The target is a gluconate 2-dehydrogenase subunit 3 family protein from Chloroflexota: MNALLTDTQRVLLKQLLDHIIPKEGEMPAAGEIASSYVEGAAEMSSVTARVVLDMMVVADAMAGSCYGKPFSDIADSSKEPLLKIIQEQYPRMFGEFVTLAYNGYYTDESVVRLLGPDAGIPQPKGFLVASFNPAIVSNVRKLGQRYRATRGPD

The starting binder is a 122-residue nanobody: QVQLVESGGGSVQAGGSLRLSCAASGSTFSRSVMGWYRQAPGKQRELVAAISPKGSTNYADFVKGRFTISRDNAKNTVYLQMNSLKPEDTAVYYCKALEFLPGVPGGFRDYWGQGTQVTVSS

This is the structural model for those sequences.
């Protein structure tokens, strides 16, 4: 069976992950941490493979259109602003890719050891996981309160 | 069909300011990523600044806070405020619209203006 990603695509994947979850303090950037997990998940699911490959196509297409270069070759200071535009234009694909990155990152043994037993999962600088949005939890609580109030004793 | 018309170029002394405008006609301005590019003699065209429909911005490193891109969706116009101009900013400045093709990841259509000359004297 042929590998899903070329060596060039693995470089791109690491660059994307590094800017989704950048280095912050003692916490490493995600490129080396999560890239094997993300590639492995893509090899096990055609839906996941589509997300990863489409993210790569869009990243390189945007970098080419804006800078005449592949994403891996543009200045680091330009990468996060470009990713914000991609997020705006492809929010579902981008959100699914970010979820993959976080899943790979926060299941890695070295990251787990750095967090320690009492630490919560920090939100590193970069892009946030949509499913961890505190506003989502608050909205669910409000809907539950409305449901009880309007439905009464049935 | 998008047409882009730049204005506001001209000559200015070093340290001065200019404001470029790009008026878009036709189509899908409010959904397009708008950008300013420049090309000096003997150099490749390079990005100066870009702004998304929602206002997210991207600047080239050489800008270093001297230029500001903005957009007015009601007027279908994008602006480049250029402050603290240097002789190395002398170039033709081009407006660009990047239109996303629906349902095609990484599918874009580019539209370019004719360019406006900016000359910064020592």
């Amino acid at each position: 069976m042929n590998a899903l990603l070329t060596d060039t695509q693995r470089v791109l994947l690491k660059q994307l992950l590094d800017h989704i979850i950048p280095k912050e303090g003692e916490m490493p950037a995600a490129g080396e941490i999560a890239s094997s997990y993300v590639e492995g998940a893509a090899e096990m699911s055609s839906v996941t493979a589509r997300v990863v490959l489409d993210m790569m196509v869009v990243a390189d297409a945007m970098a080419g259109s804006c800078y005449g270069k592949p994403f891996s070759d543009i200045a680091d200071s330009s990468k996060e602003p470009l990713l914000k535009i991609i997020q705006e234009q492809y929010p579902r694909m981008f959100g699914e890719f970010v979820t993959l990155a976080y899943n790979g990152y926060y299941t890695d043994e070295s990251v787990v050891r750095l967090l320690g037993p009492d630490a919560g999962i920090p939100q590193p600088k970069g892009f946030l996981v949509a499913s961890f949005n505190p506003a989502i939890v608050s909205n669910v609580r409000k809907l539950g309160q409305r449901y009880r109030a309007t439905r009464g004793p049935d | 069909q998008v047409q882009l018309v730049e204005s506001g170029g001209g000559s200015v002394q070093a340290g001065g300011s200019l404001r470029l405008s790009c008026a878009a006609s036709g189509s899908t301005f409010s959904r397009s990523v708008m950008g300013w590019y420049r090309q000096a003699p003997g150099k490749q065209r390079e990005l100066v600044a870009a702004i998304s429909p929602k206002g997210s911005t991207n600047y080239a490193d050489f800008v270093k806070g001297r230029f500001t891109i903005s957009r007015d969706n009601a007027k279908n116009t994008v602006y480049l405020q250029m402050n603290s101009l240097k002789p190395e900013d002398t170039a033709v400045y081009y407006c660009k619209a990047l239109e996303f093709l629906p349902g095609v990841p990484g599918g874009f259509r580019d539209y370019w203006g004719q360019g406006t000359q900016v000359t910064v004297s020592s």

The site is largely helical. The target offers nonpolar side chains such as Met62, Pro81 and Ile85, alongside polar Ser65 and acidic Asp54 and Glu88, and the nanobody meets them with all three CDRs and part of its framework. Numbering is sequential along each chain, with no antibody scheme. All structures and effects on binding here come from prediction, not laboratory measurement.

We begin with Ser56 to Gly in CDR2 and Leu98 to Ser in CDR3. The original serine hydrogen-bonds to target Glu88, and the leucine rests on target Met62. This variant looks like a far worse predicted binder than the starting design. It has no reliable pose, and either lost side chain could be responsible.

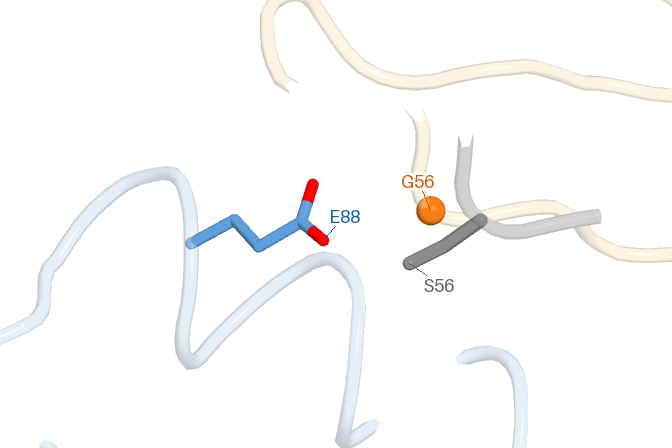
Ser56 to Gly beside target Glu88, with the old side chain gray, the new orange and target residues blue. Only one of the repeated predictions is pictured each time, with dashes for its possible hydrogen bonds; the discussion ignores those that don't recur across predictions.

Leu98 to Pro changes that Met62 contact alone. The binder is expected to show a large loss in affinity relative to the running best. No dependable pose emerges; proline may both shorten the nonpolar reach and distort the backbone.

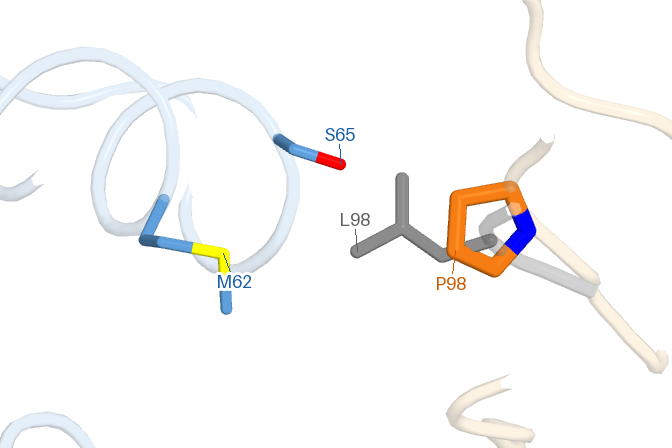
Leu98 to Pro, overlaid on the earlier pose, with target Met62 and Ser65.

Phe100 to Tyr adds a hydroxyl to a CDR3 ring lying against target Met62, Gln89 and Tyr90. Prediction places it far below the running best. The binding geometry is uncertain, but perhaps the hydroxyl lacks room or a partner.

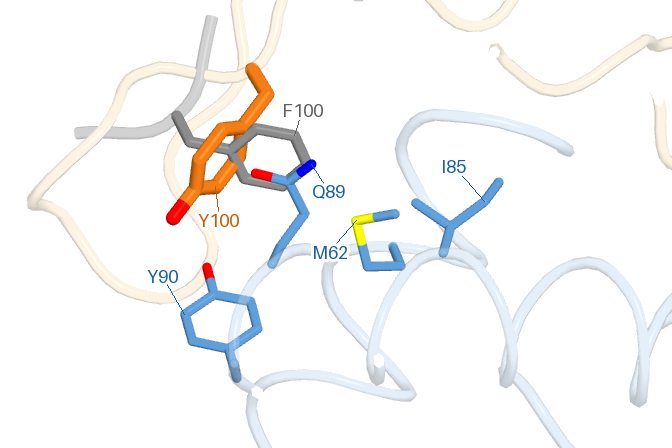
Phe100 to Tyr among target Met62, Ile85, Gln89 and Tyr90.

Phe100 to Gly removes that ring, while Asp110 to Arg reverses a CDR3 charge that grazes target Ser65. The variant looks far weaker than the running best in the model and cannot be placed confidently. Lost packing is plausible, though the charge reversal may contribute.

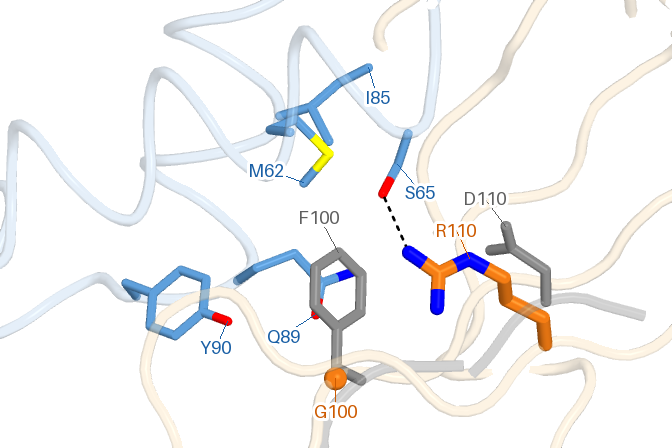
Phe100 to Gly and Asp110 to Arg, near target Met62, Ser65 and Tyr90.

Phe100 to Tyr and Asp110 to Tyr alter the same two contacts. After these substitutions, predicted affinity falls steeply relative to the running best. The pose is again unresolved, and since Tyr100 alone does similar damage, we learn little about position 110.

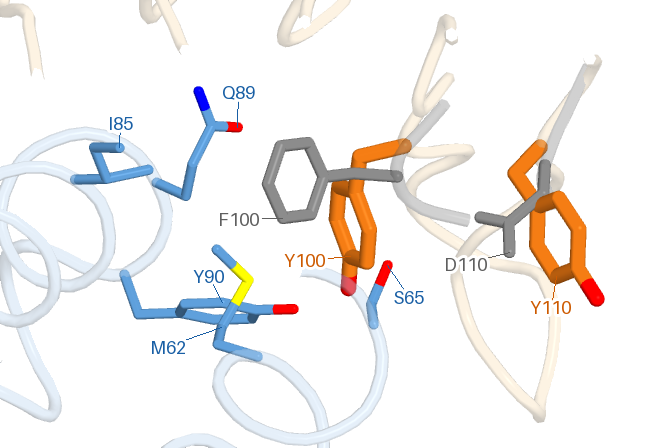
Phe100 to Tyr and Asp110 to Tyr, overlaid on the earlier pose, near target Met62, Ser65 and Tyr90.

Phe108 to Trp enlarges the CDR3 ring covering target Ala61, Met62 and Ser65. The calculation puts it far below the running best, without a trustworthy pose. The indole may be too bulky against this helix.

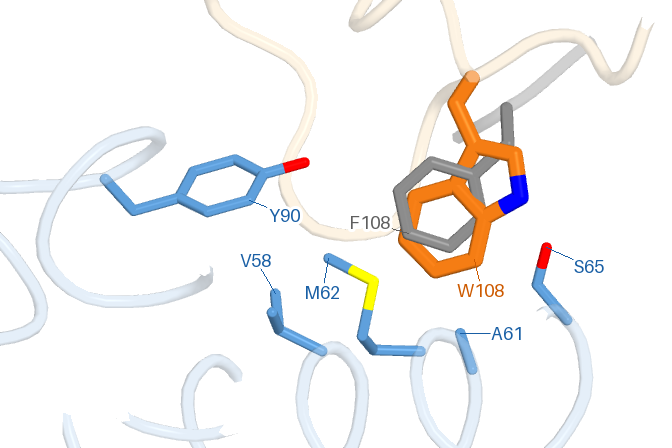
Phe108 to Trp beside target Ala61, Met62 and Ser65.

Phe100 to Leu replaces the ring at target Met62, Gln89 and Tyr90, and Leu101 to Val changes a neighbor with no persistent contact. This variant looks like neither a better nor a worse predicted binder than the running best, and is not kept. Leu100 retains only Tyr90, while binder Ser52 and Leu98 pick up target Ile85 and Ser65, respectively. Position 100 may need nonpolar bulk more than aromaticity.

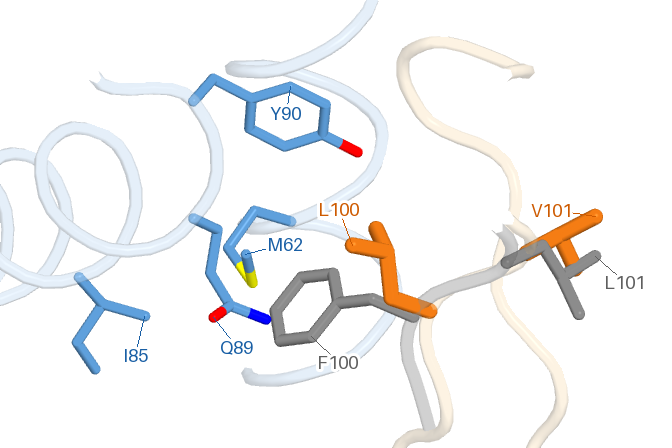
Phe100 to Leu and Leu101 to Val, with target Met62, Gln89 and Tyr90.

Ser56 to Pro and Asn58 to His replace CDR2 residues that hydrogen-bond to target Glu88 and Tyr67, respectively; the asparagine also touches target Pro81. The binder is expected to lose much affinity relative to the running best. Without a credible pose, backbone strain from proline cannot be distinguished from a poor histidine fit.

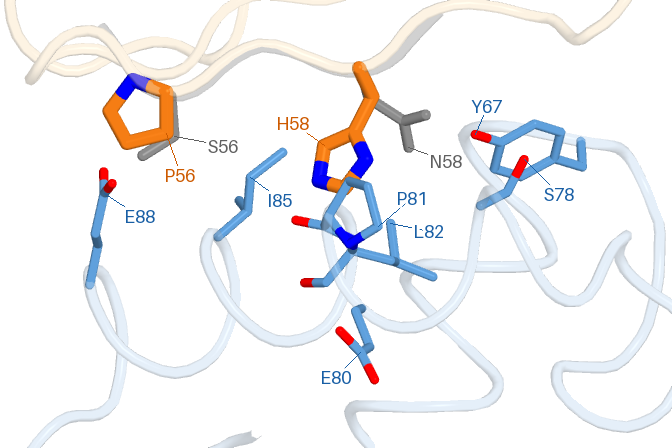
Ser56 to Pro and Asn58 to His, overlaid on the earlier pose, near target Tyr67, Pro81 and Glu88.

Val33 to Leu lengthens a CDR1 side chain touching target Ile85. Prediction places it above the running best, so Leu33 is carried forward. It still meets Ile85, while binder Leu98 loses target Met62 and binder Phe100 loses target Tyr90. These contacts do not explain the gain.

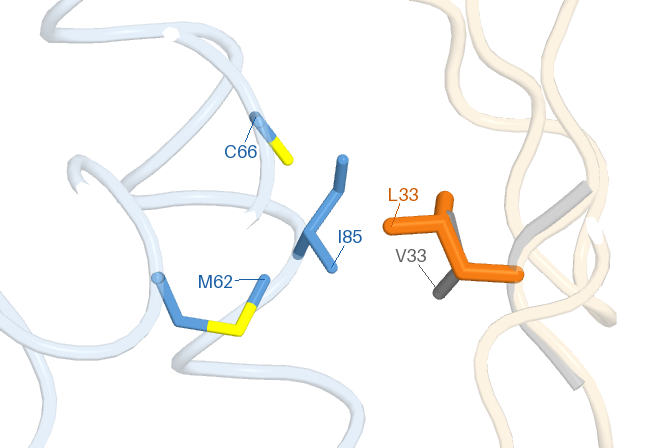
Val33 to Leu beside target Met62, Cys66 and Ile85.

Lys96 to Ser and Phe108 to Tyr come together in CDR3. The lysine hydrogen-bonds to the backbone and side chain of target Ser65, and the ring covers target Ala61, Met62 and Ser65. The variant looks like a far worse predicted binder than the running best. Its pose is uncertain; lost hydrogen bonds or a buried hydroxyl could be the cause.

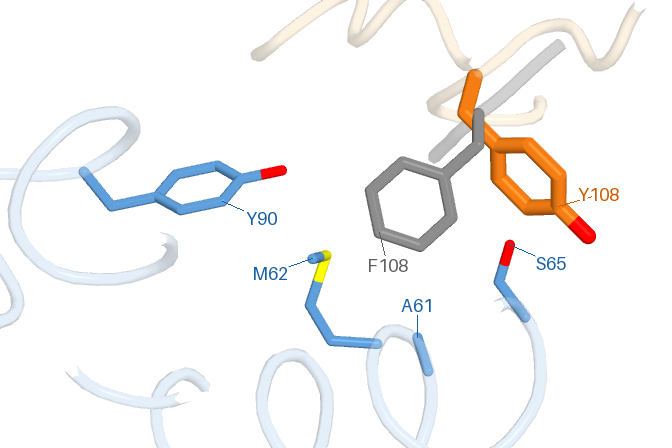
Phe108 to Tyr, overlaid on the earlier pose, with target Ala61, Met62 and Ser65.

Asn58 to Leu replaces the amide at target Tyr67 and Pro81, and Pro105 to Arg replaces a CDR3 residue resting on target Asp54. The binder shows a large predicted gain in affinity over the running best, and both are kept. Leu58 gives up the hydrogen bond and nestles among target Cys66, Pro81, Leu82 and Ile85. Arg105 forms a salt bridge with Asp54 and lies against target Tyr90 and Met93. Each seems chemically better matched to its surroundings, but their contributions cannot be separated.

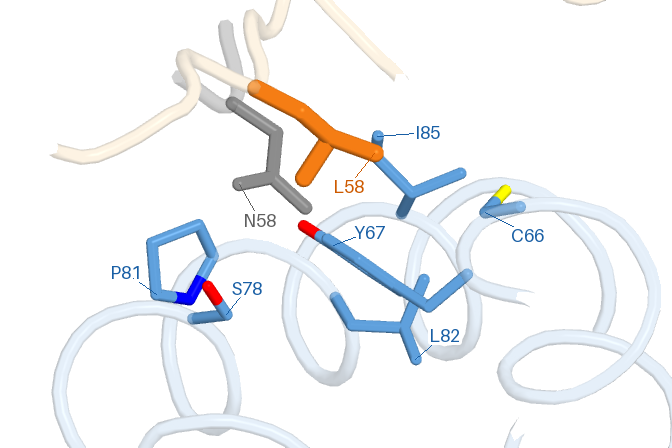
Asn58 to Leu among target Cys66, Tyr67, Pro81, Leu82 and Ile85.

Lys54 to Asn changes a CDR2 residue leaning on target Glu88, and Gly106 to Val a CDR3 residue whose backbone hydrogen-bonds to target Tyr90. The model places the pair about level with the running best, and neither is retained. Asn54 keeps Glu88 and hydrogen-bonds to target Gln89, while Val106 exchanges the backbone bond for contact with target Val58. Gains and losses may cancel.

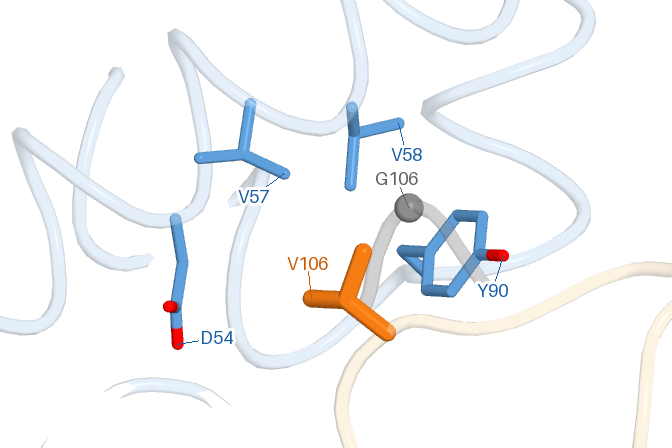
Gly106 to Val, with the old binder overlaid on the new pose, near target Asp54, Val58 and Tyr90.

Gly106 to Tyr changes the same glycine, alongside Phe108 to Leu, where the ring now touches target Ala61 and Ser65. This variant looks like a better predicted binder than the running best and replaces it. Tyr106 hydrogen-bonds to target Asp54 and lies against target Val58 and Tyr90, while Leu108 meets target Ala61 and Met62. Binder Leu98 gains target Met62 and Ser65, and binder Arg105 loses packing against Asp54 but keeps its salt bridge. Together, the substitutions may distribute the loop's bulk more favorably.

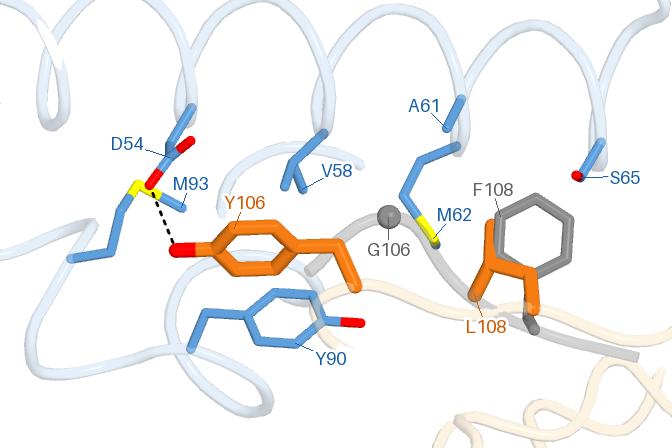
Gly106 to Tyr and Phe108 to Leu, with target Asp54, Val58, Ala61, Met62 and Tyr90.

Leu33 to Ile and Gly107 to Ser alter light contacts: the leucine skims target Met62, Cys66 and Ile85, and the glycine target Tyr90. Predicted affinity drops relative to the running best. Ile33 engages Met62 and Ile85, Ser107 finds no steady partner, and binder Leu98 and Leu108 both lose Met62. Branching near the backbone may suit position 33 poorly, as with valine, but the serine could also disturb CDR3.

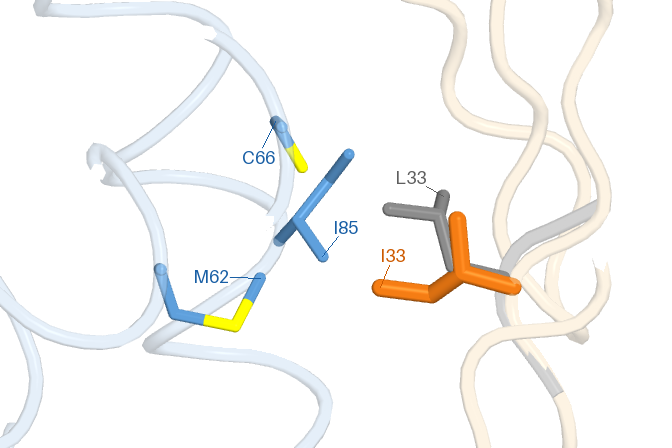
Leu33 to Ile beside target Met62, Cys66 and Ile85.

Ser56 to His replaces a residue that now touches target Lys84 and hydrogen-bonds to target Glu88. Prediction places it roughly level with the running best, so serine stays. Histidine preserves both interactions, which probably explains the tolerance.

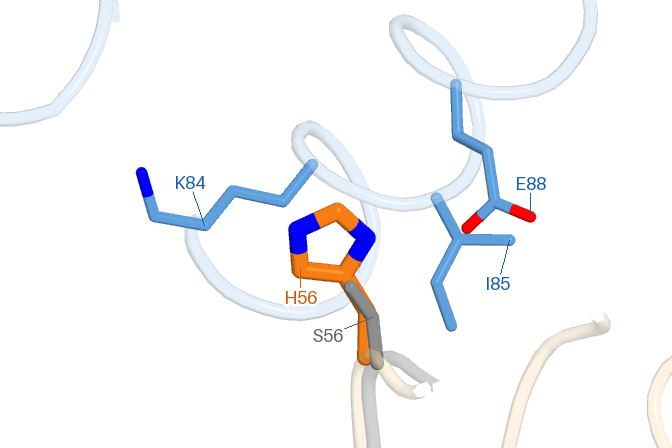
Ser56 to His with target Lys84, Ile85 and Glu88.

Ser56 to Arg changes that serine again, while Leu58 to Val shortens the side chain against target Pro81, Leu82 and Ile85. The variant looks like a worse predicted binder than the running best. Arg56 loses the bond to target Glu88 and brings positive charge near target Lys84, and binder Val58 reaches only Pro81. Repulsion and reduced packing may both contribute.

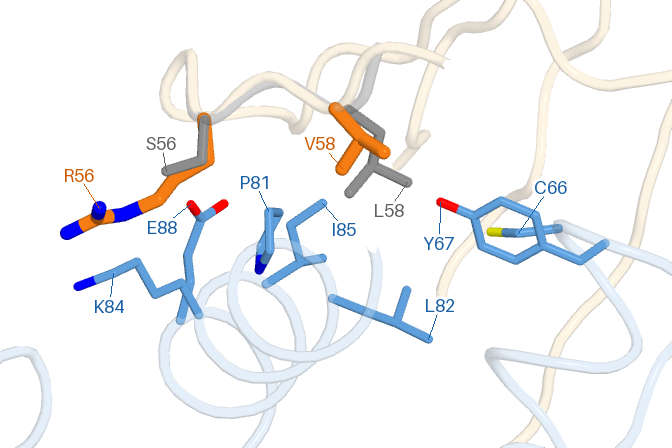
Ser56 to Arg and Leu58 to Val, near target Pro81, Leu82, Lys84 and Glu88.

The best design combines Val33 to Leu, Asn58 to Leu, Pro105 to Arg, Gly106 to Tyr and Phe108 to Leu. Its interface is confidently modelled, and it is predicted to bind far better than the start: QVQLVESGGGSVQAGGSLRLSCAASGSTFSRSLMGWYRQAPGKQRELVAAISPKGSTLYADFVKGRFTISRDNAKNTVYLQMNSLKPEDTAVYYCKALEFLPGVRYGLRDYWGQGTQVTVSS

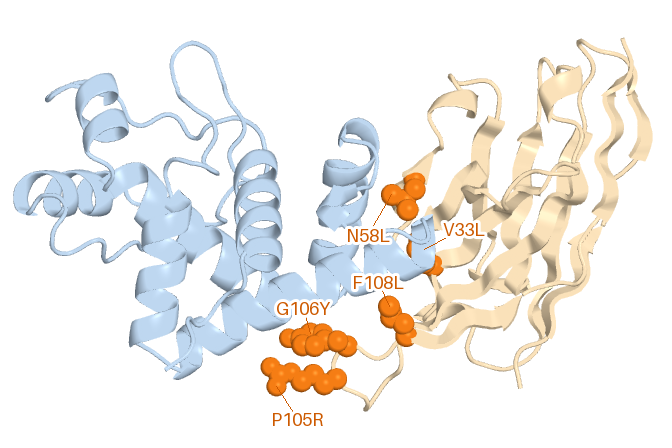
The final complex, with the target pale blue, the binder pale orange and the substituted side chains as orange spheres.

For this target, the predictions favor leucine at binder positions 33, 58, 98 and 108, facing the nonpolar surface around target Met62 and Ile85. Toward target Asp54, they favor a cation at binder position 105 and an aromatic hydrogen-bond donor at 106, although each arrives with a second substitution. Binder position 100 suits phenylalanine or leucine, and 56 a hydrogen-bond partner for target Glu88. The modelled interface also retains hydrogen bonds from binder Tyr37, Ser52, Asp61 and Lys96 to target Cys66, Glu88, Ser77 and Ser65, respectively.

In the binder, the predictions disfavor proline at 98, tyrosine at 100 and tryptophan at 108. Paired substitutions also caution against removing Lys96, shortening Leu58 or placing positive charge beside target Lys84.